Biochemist: The target is the chaperone modulatory protein CbpM from Rhodospirillales: MIGIEVVVGQLSGLTRQDLERWISNQWVRPDIDDGTYVFREIDFARVRLIQELRDELLVNEEALPVVLLLLDQLYDQRRKMRELCDALRRTAPDDLRRKLAQHLVQSAL

The starting binder is a nanobody: QVQLVESGGGLVQPGGSLRLSCAASGFPAFLLEINWVRQPPGKGLEWVSGIDMIYGDKTYADSVEGRFTIIRDNDKKMVYLQMTSLKTEDTAVYYCAREVYYPRIDDAYDGYVEGQGTQVTVSS

Predicted structure:
């Protein structure tokens, strides 16, 4: 876990003003501990994502919340599918698991 | 266009260690799930491990869990596969593959690989 000044120092081209604005917009939600922002690994990853969208994909400020919403929804669905498939792999009888795997391969077309 | 280039293969004795590298180039590589897939001699492709580049969630095939570690470096846009306790059955050409829709209910890999792969040979 790291403070806001460390985050700004580790990401070239990121200003504290930009990061504070992103927090105010709730695009990244670090914890608050004793009146200061605390960034976990997932919060740092979020900051990096926003910066790359702005600086490498050239997504403007008005589009950023839309892109972030769509990316969050896409990755959430991917994670849920992965968790479901992992649970089936661990708990389903072999016969059912094989039939489901074959069905999903055929329907992915 | 995203391109993935594998490296780091070689000859190693059973019980040994080896670290494979996957260099991601092109845009937007940081939005991908990167997977390691291998092809043993005379066999089809099988999925080995995967990592989400945004959240860092890691997954492993049962046959490698506890022995292999997938690692990302977003700054360098690299993914590594740290292999330890290597067995002769780990001998294969290893590929990294980008995100495809792939419901991994078993370890068979029905997708495509794009790179040339890197050979790992585990032999006495």
């Amino acid at each position: 876990m790291i403070g806001i000044e460390v985050v700004v120092g580790q990401l070239s081209g990121l200003t504290r003003q930009d990061l504070e604005r992103w927090i105010s917009n709730q695009w990244v939600r670090p914890d608050i501990d004793d009146g200061t922002y605390v960034f976990r690994e997932i919060d740092f990853a979020r900051v990096r994502l926003i910066q790359e969208l702005r600086d490498e994909l050239l997504v403007n400020e008005e589009a950023l919340p839309v892109v972030l919403l769509l990316l969050d929804q896409l990755y959430d669905q991917r994670r849920k599918m992965r968790e479901l498939c992992d649970a089936l792999r661990r708990t389903a009888p072999d016969d059912l698991r094989r039939k489901l795997a074959q069905h999903l391969v055929q329907s992915a077309l | 266009q995203v391109q993935l280039v594998e490296s780091g293969g070689g000859l190693v004795q059973p019980g040994g260690s080896l670290r494979l590298s996957c260099a991601a180039s092109g845009f937007p590589a940081f939005l991908l799930e990167i997977n390691w897939v291998r092809q043993p001699p005379g066999k089809g492709l099988e999925w080995v491990s995967g990592i989400d580049m945004i959240y860092g969630d890691k997954t492993y095939a049962d046959s490698v869990e506890g022995r292999f570690t997938i690692i990302r470096d977003n700054d360098k846009k690299m993914v590594y596969l740290q292999m330890t306790s290597l067995k002769t059955e780990d001998t294969a050409v290893y590929y990294c593959a980008r995100e495809v829709y792939y419901p991994r209910i078993d370890d068979a890999y029905d997708g495509y690989v794009e790179g040339q792969g890197t050979q790992v040979t585990v032999s006495s």

Structural biologist: Every structure and binding outcome here is computed, and none is measured.

Biochemist: D57L in the binder: keep or toss?

Structural biologist: Toss; predicted binding worsens against the start, our first reference. D57 has no steady partner, and leucine only grazes target R82. Binder E99 loses its packing and salt bridge with target R78, which pairs with binder E33 instead, so the cost may be indirect.

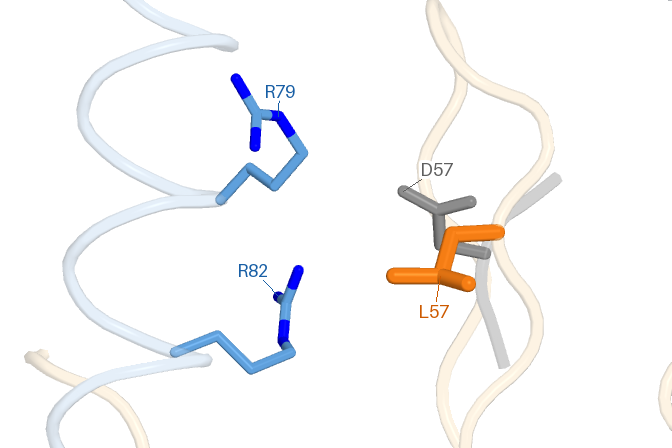
D57L near target R79 and R82, with the old side chain gray, the new one orange and target residues blue. Dashes in these pictures mark polar contacts in a single prediction; only those that persist from model to model count as bonds in the text.

Biochemist: Does P103A show enhanced affinity over the reference?

Structural biologist: Yes, predicted affinity is enhanced, making this the reference. Proline rests against target L104, whereas alanine just brushes target R89. Although some packing is lost, binder F30 gains target L53, binder Y101 reaches target C85, and binder I105 forms a backbone hydrogen bond with target R97. Removing the rigid proline may let the loop settle better.

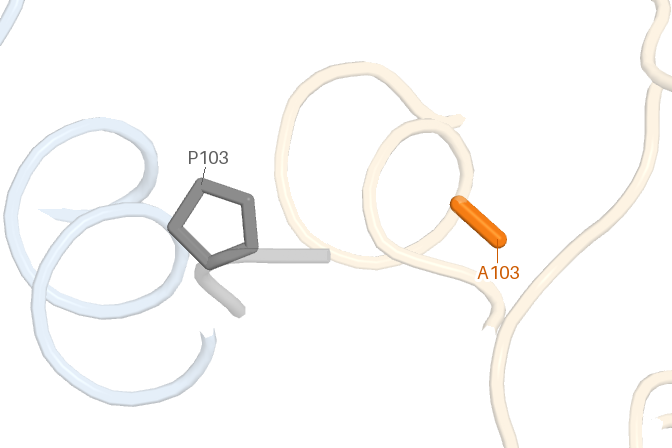
P103A, with the old binder laid onto the new pose.

Biochemist: Is I105D/D107F likely to gain or lose affinity?

Structural biologist: Likely to lose a great deal. In the reference, I105 nestles among target C85, L88, R97 and A101, and D107 forms a salt bridge with target R89. The variant has no reliable pose. Burying a charge and removing a salt bridge could each hurt.

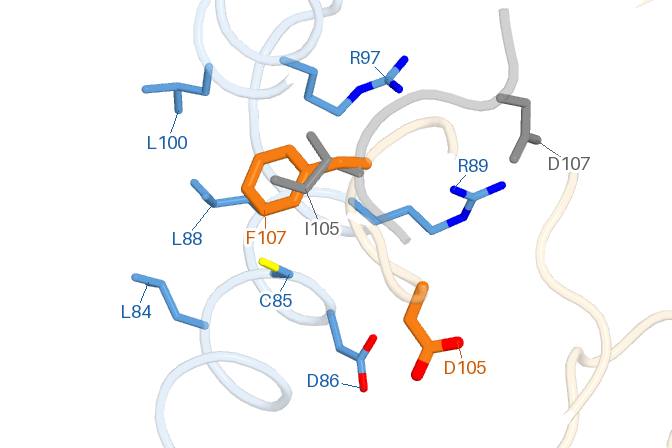
I105D/D107F laid onto the earlier pose, near target C85, L88, R89 and R97.

Biochemist: Y101W/Y109F: keep or toss, binding-wise?

Structural biologist: Keep; modelled binding improves, and this becomes the reference. The larger W101 retains target M81 and C85 and adds R82, while F109 meets target A101, Q102 and V105 just as tyrosine does. Binder I54, Y55 and D57 also gain packing. Neither substitution can be credited alone.

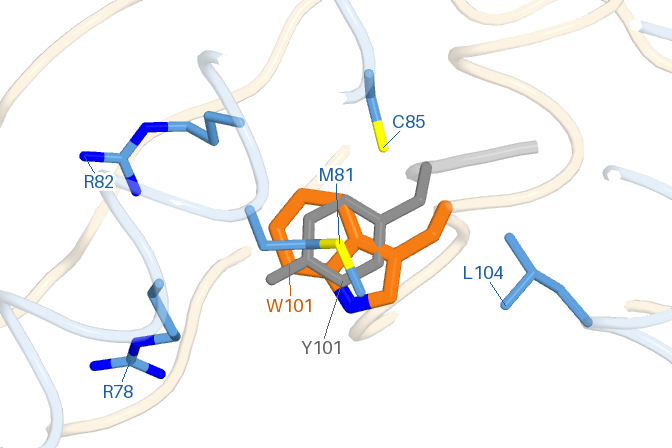
Y101W beside target M81, R82 and C85.

Biochemist: Does Y55V/R104Y enhance affinity?

Structural biologist: No, predicted affinity is greatly diminished, and no dependable pose emerges. Binder Y55 ordinarily lies against target I42, A45, R46 and Y75 and hydrogen-bonds to R46 and D72, while binder R104 pairs with target D86. Valine cannot make those side-chain hydrogen bonds and tyrosine lacks arginine's charge, so either could be responsible.

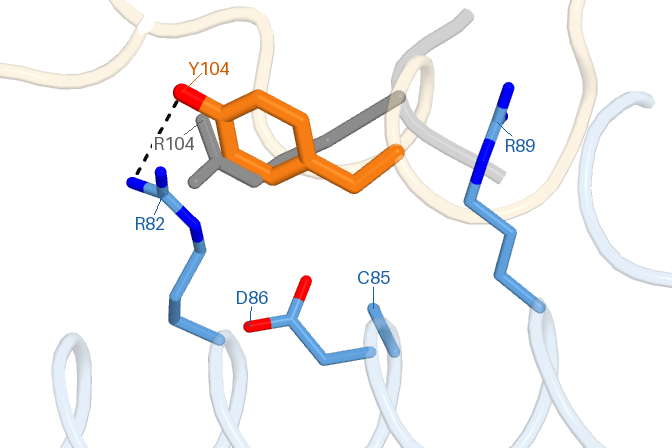
R104Y with target R82, C85, D86 and R89.

Biochemist: Assess whether L31M is likely to gain or lose affinity.

Structural biologist: Likely to lose. L31 touches target L71 and makes a backbone hydrogen bond with target R78, while methionine holds no steady contact. The branched leucine may seat this loop better than a flexible chain does.

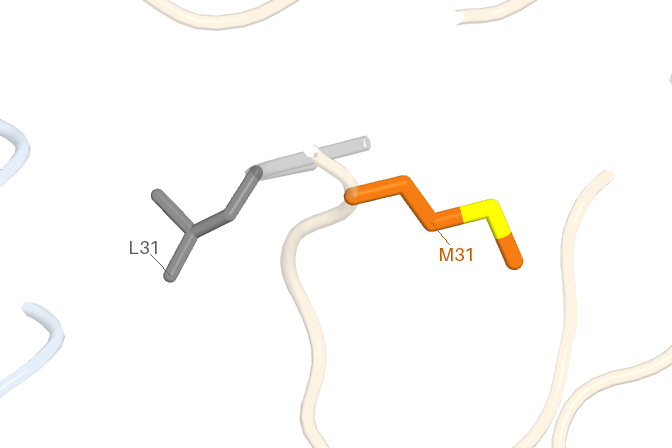
L31M, with the old binder superimposed on the new pose.

Biochemist: Keep or toss I105F/D107Q?

Structural biologist: Toss; computed binding is far worse. F105 keeps target C85 and L88 and reaches L100, A101 and L104, but loses the packing and backbone hydrogen bond with target R97. Neutral Q107 only skims target R89, without the salt bridge. Extra hydrophobic contact apparently fails to compensate, though the two effects cannot be separated.

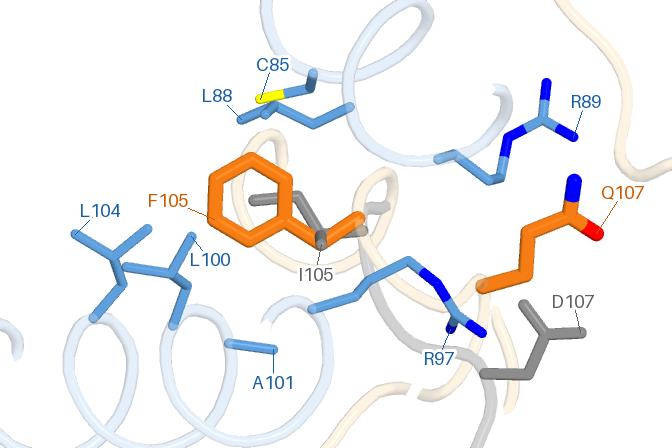
I105F/D107Q among target C85, L88, R89, R97 and L100.

Biochemist: Does R104N bind more tightly than the reference?

Structural biologist: No, it is predicted to bind much more weakly. Asparagine hydrogen-bonds to target D86 and the R82 backbone, but the salt bridge to D86 is gone. The pose shifts, and binder D52 loses its bridge to target R78. Arginine's reach and charge may help position the binder.

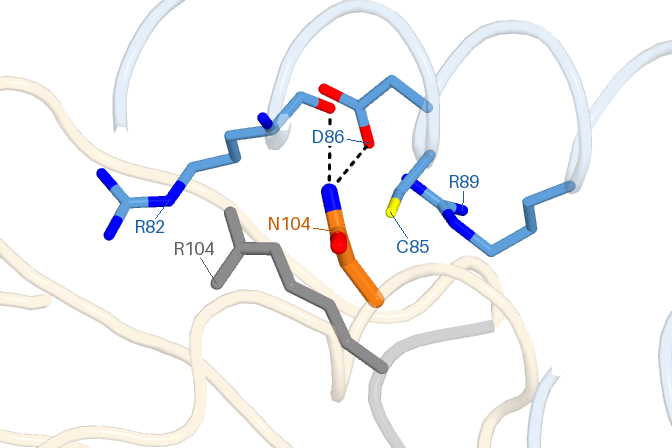
R104N beside target R82, C85, D86 and R89.

Biochemist: Would D107G/F109Y gain or lose affinity?

Structural biologist: It is likely to lose. Glycine gives up the salt bridge to target R89, and residue 109 comes away from target A101, Q102 and V105. Binder D62 picks up target R89, yet the design still falls short. Lost charge or a looser loop could explain it, but neither substitution is isolated.

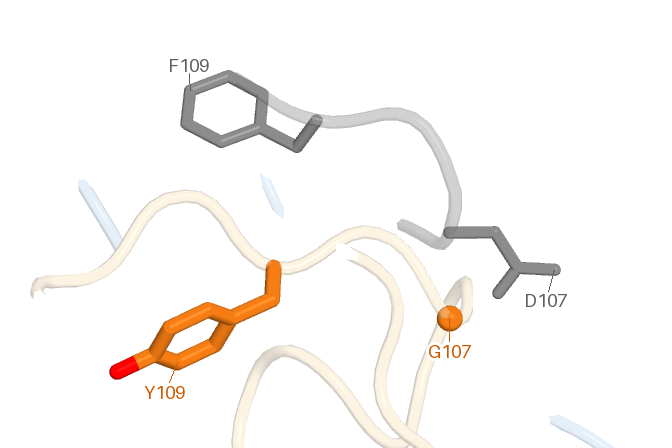
D107G/F109Y, with the old binder laid onto the new pose.

Biochemist: F109S: keep or toss?

Structural biologist: Keep; predicted binding improves, giving a new reference. Serine abandons the ring's contacts with target A101, Q102 and V105, while binder D106 gains packing against target R97. A small side chain may let the loop sit differently, but the contacts do not fully explain the gain.

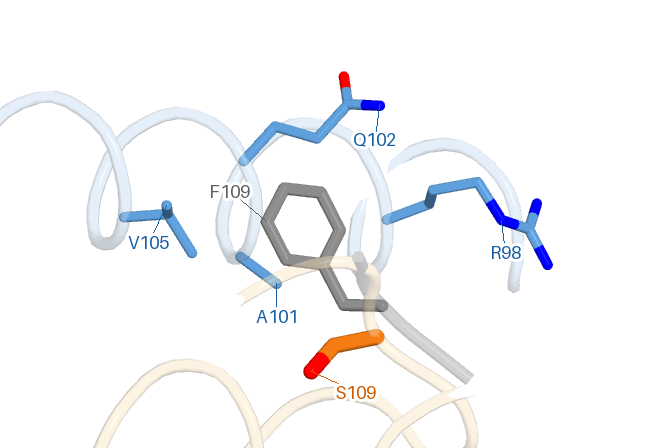
F109S near target R98, A101, Q102 and V105.

Biochemist: Does I105L show enhanced affinity?

Structural biologist: No, modelled affinity is diminished. Leucine keeps target C85 and L88, but trades packing against R97 for L100 and A101. Binder D106 also stops leaning on target R97, and binder A103 loses its backbone hydrogen bond with target R89. Isoleucine's branching near the backbone may suit this loop better.

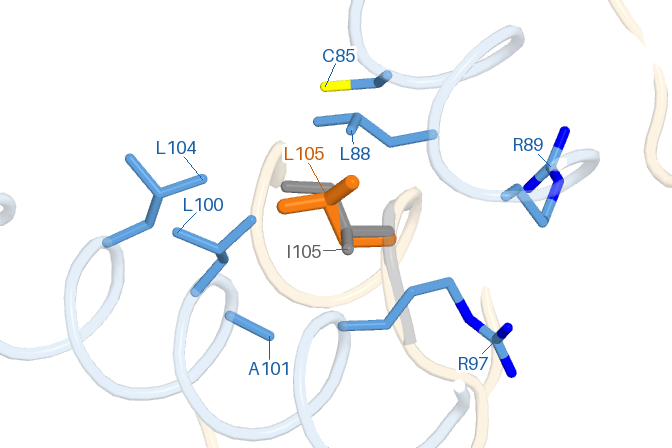
I105L among target C85, L88, R97, L100 and A101.

Biochemist: Is F30Y likely to gain or lose affinity?

Structural biologist: Likely neither; affinity probably holds, and the reference stays. Tyrosine retains target L49, E52 and L57 while losing L53. This largely hydrophobic patch seems to accept either ring.

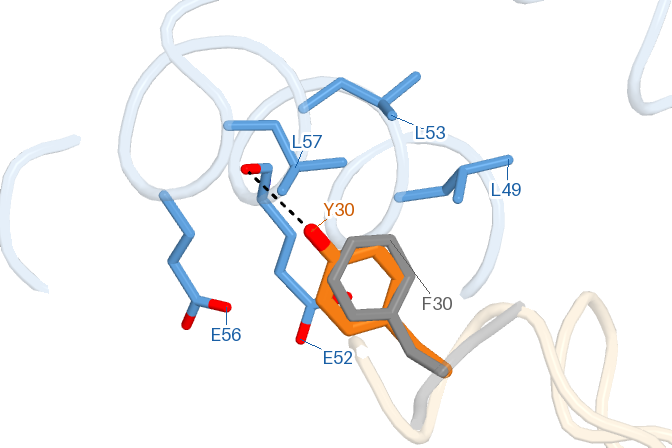
F30Y against target L49, E52, L53 and L57.

Biochemist: R104E: keep or toss, binding-wise?

Structural biologist: Toss; binding is expected to worsen. Glutamate retains the backbone hydrogen bond with target R89, but loses the packing against R82 and the salt bridge to D86. An acid is probably a poor neighbor for that aspartate.

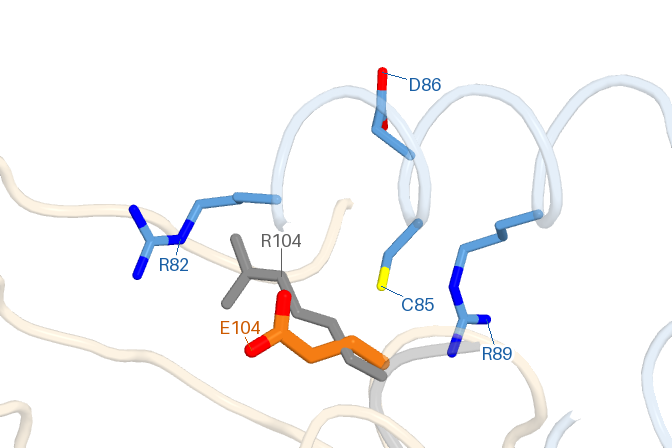
R104E near target R82, D86 and R89.

Biochemist: Does D106S improve on the reference's affinity?

Structural biologist: No, predicted affinity is comparable, so D106 stays. Serine still touches target R97 but gives up the salt bridge to it and the contact with R98. That bridge seems to add little, perhaps because water competes for the charges.

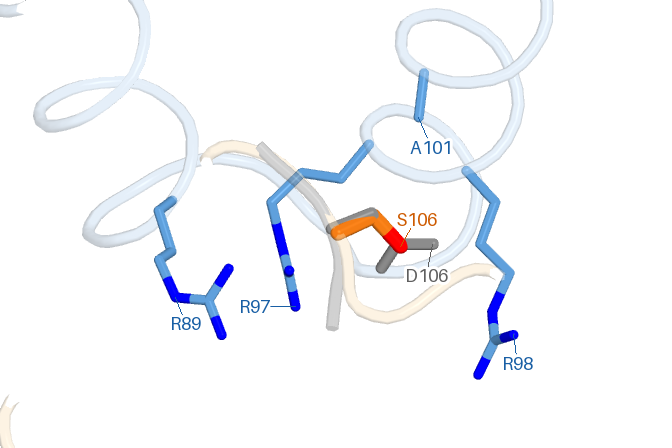
D106S beside target R97 and R98.

Biochemist: Assess whether W101Y is likely to gain or lose affinity.

Structural biologist: Likely to gain, and it becomes the reference. Both rings contact target M81, R82 and C85, and binder I105 now adds target A101, so the contacts offer little explanation. Tryptophan's earlier success comes paired with Y109F; it may contribute nothing there, or its value may depend on the surrounding loop.

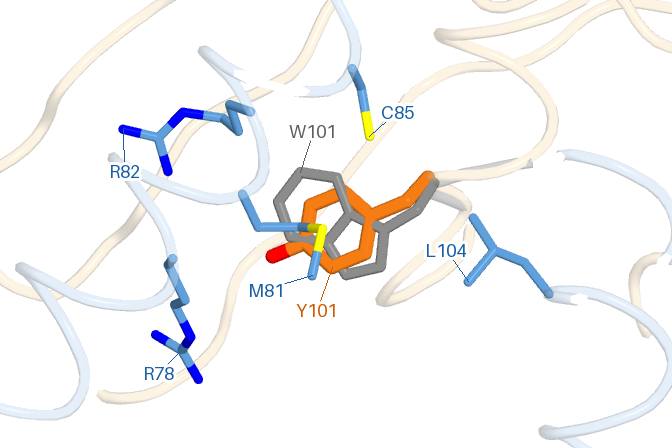
W101Y with target M81, R82 and C85.

Biochemist: Keep or toss R104S?

Structural biologist: Toss; predicted binding falls sharply. Serine keeps only the backbone hydrogen bond with target R89, losing R82 and D86. Every lone replacement of binder R104 forfeits the salt bridge and fares worse. Charge is probably not the whole story, since glutamate costs less than serine or asparagine, albeit against different references.

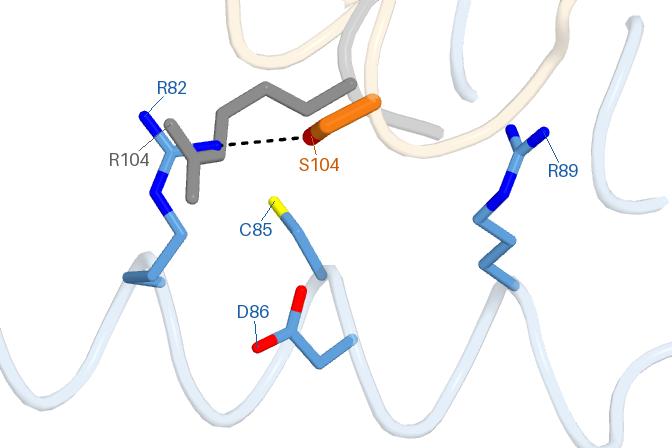
R104S near target R82, D86 and R89.

Biochemist: Which design is best overall?

Structural biologist: The one carrying P103A/Y109S relative to the start, with Y101 restored. It is predicted to bind far better than the starting nanobody, with a confidently modelled interface: QVQLVESGGGLVQPGGSLRLSCAASGFPAFLLEINWVRQPPGKGLEWVSGIDMIYGDKTYADSVEGRFTIIRDNDKKMVYLQMTSLKTEDTAVYYCAREVYYARIDDASDGYVEGQGTQVTVSS

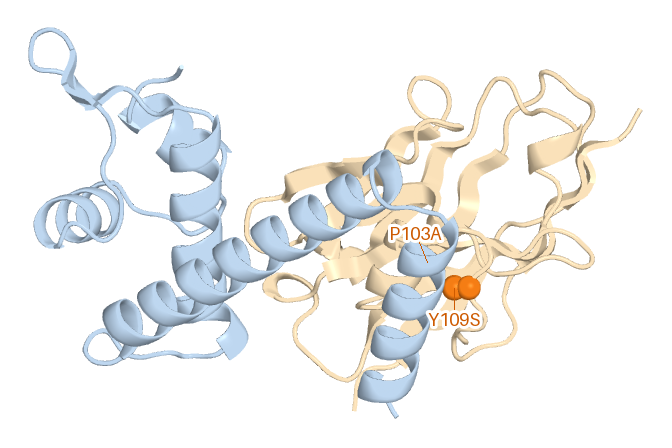
The final complex, with the target pale blue, the binder pale orange and the side chains changed by P103A/Y109S as orange spheres.

Biochemist: What does this target want from a binder?

Structural biologist: The predictions favor arginine at binder position 104 to reach target D86, isoleucine at 105 against target C85 and R97, and leucine at 31 against target L71. They prefer small residues at 103 and 109 and, in that setting, tyrosine over tryptophan at 101. Either phenylalanine or tyrosine at 30 can cover the patch around target L49.

They also favor acids facing the target's arginines: binder E33, D52 and D57 around R78 and R82, and binder D107 at R89, although D106 can give way to serine. Binder Y55 supplies both packing and hydrogen bonds near target R46 and D72. The case for E33 and D52 rests on contacts alone, and that for Y55 and D107 on contacts and paired substitutions.

The predictions argue against replacing binder R104, making position 57 hydrophobic, or assuming that similar hydrophobic side chains are interchangeable at 31 and 105.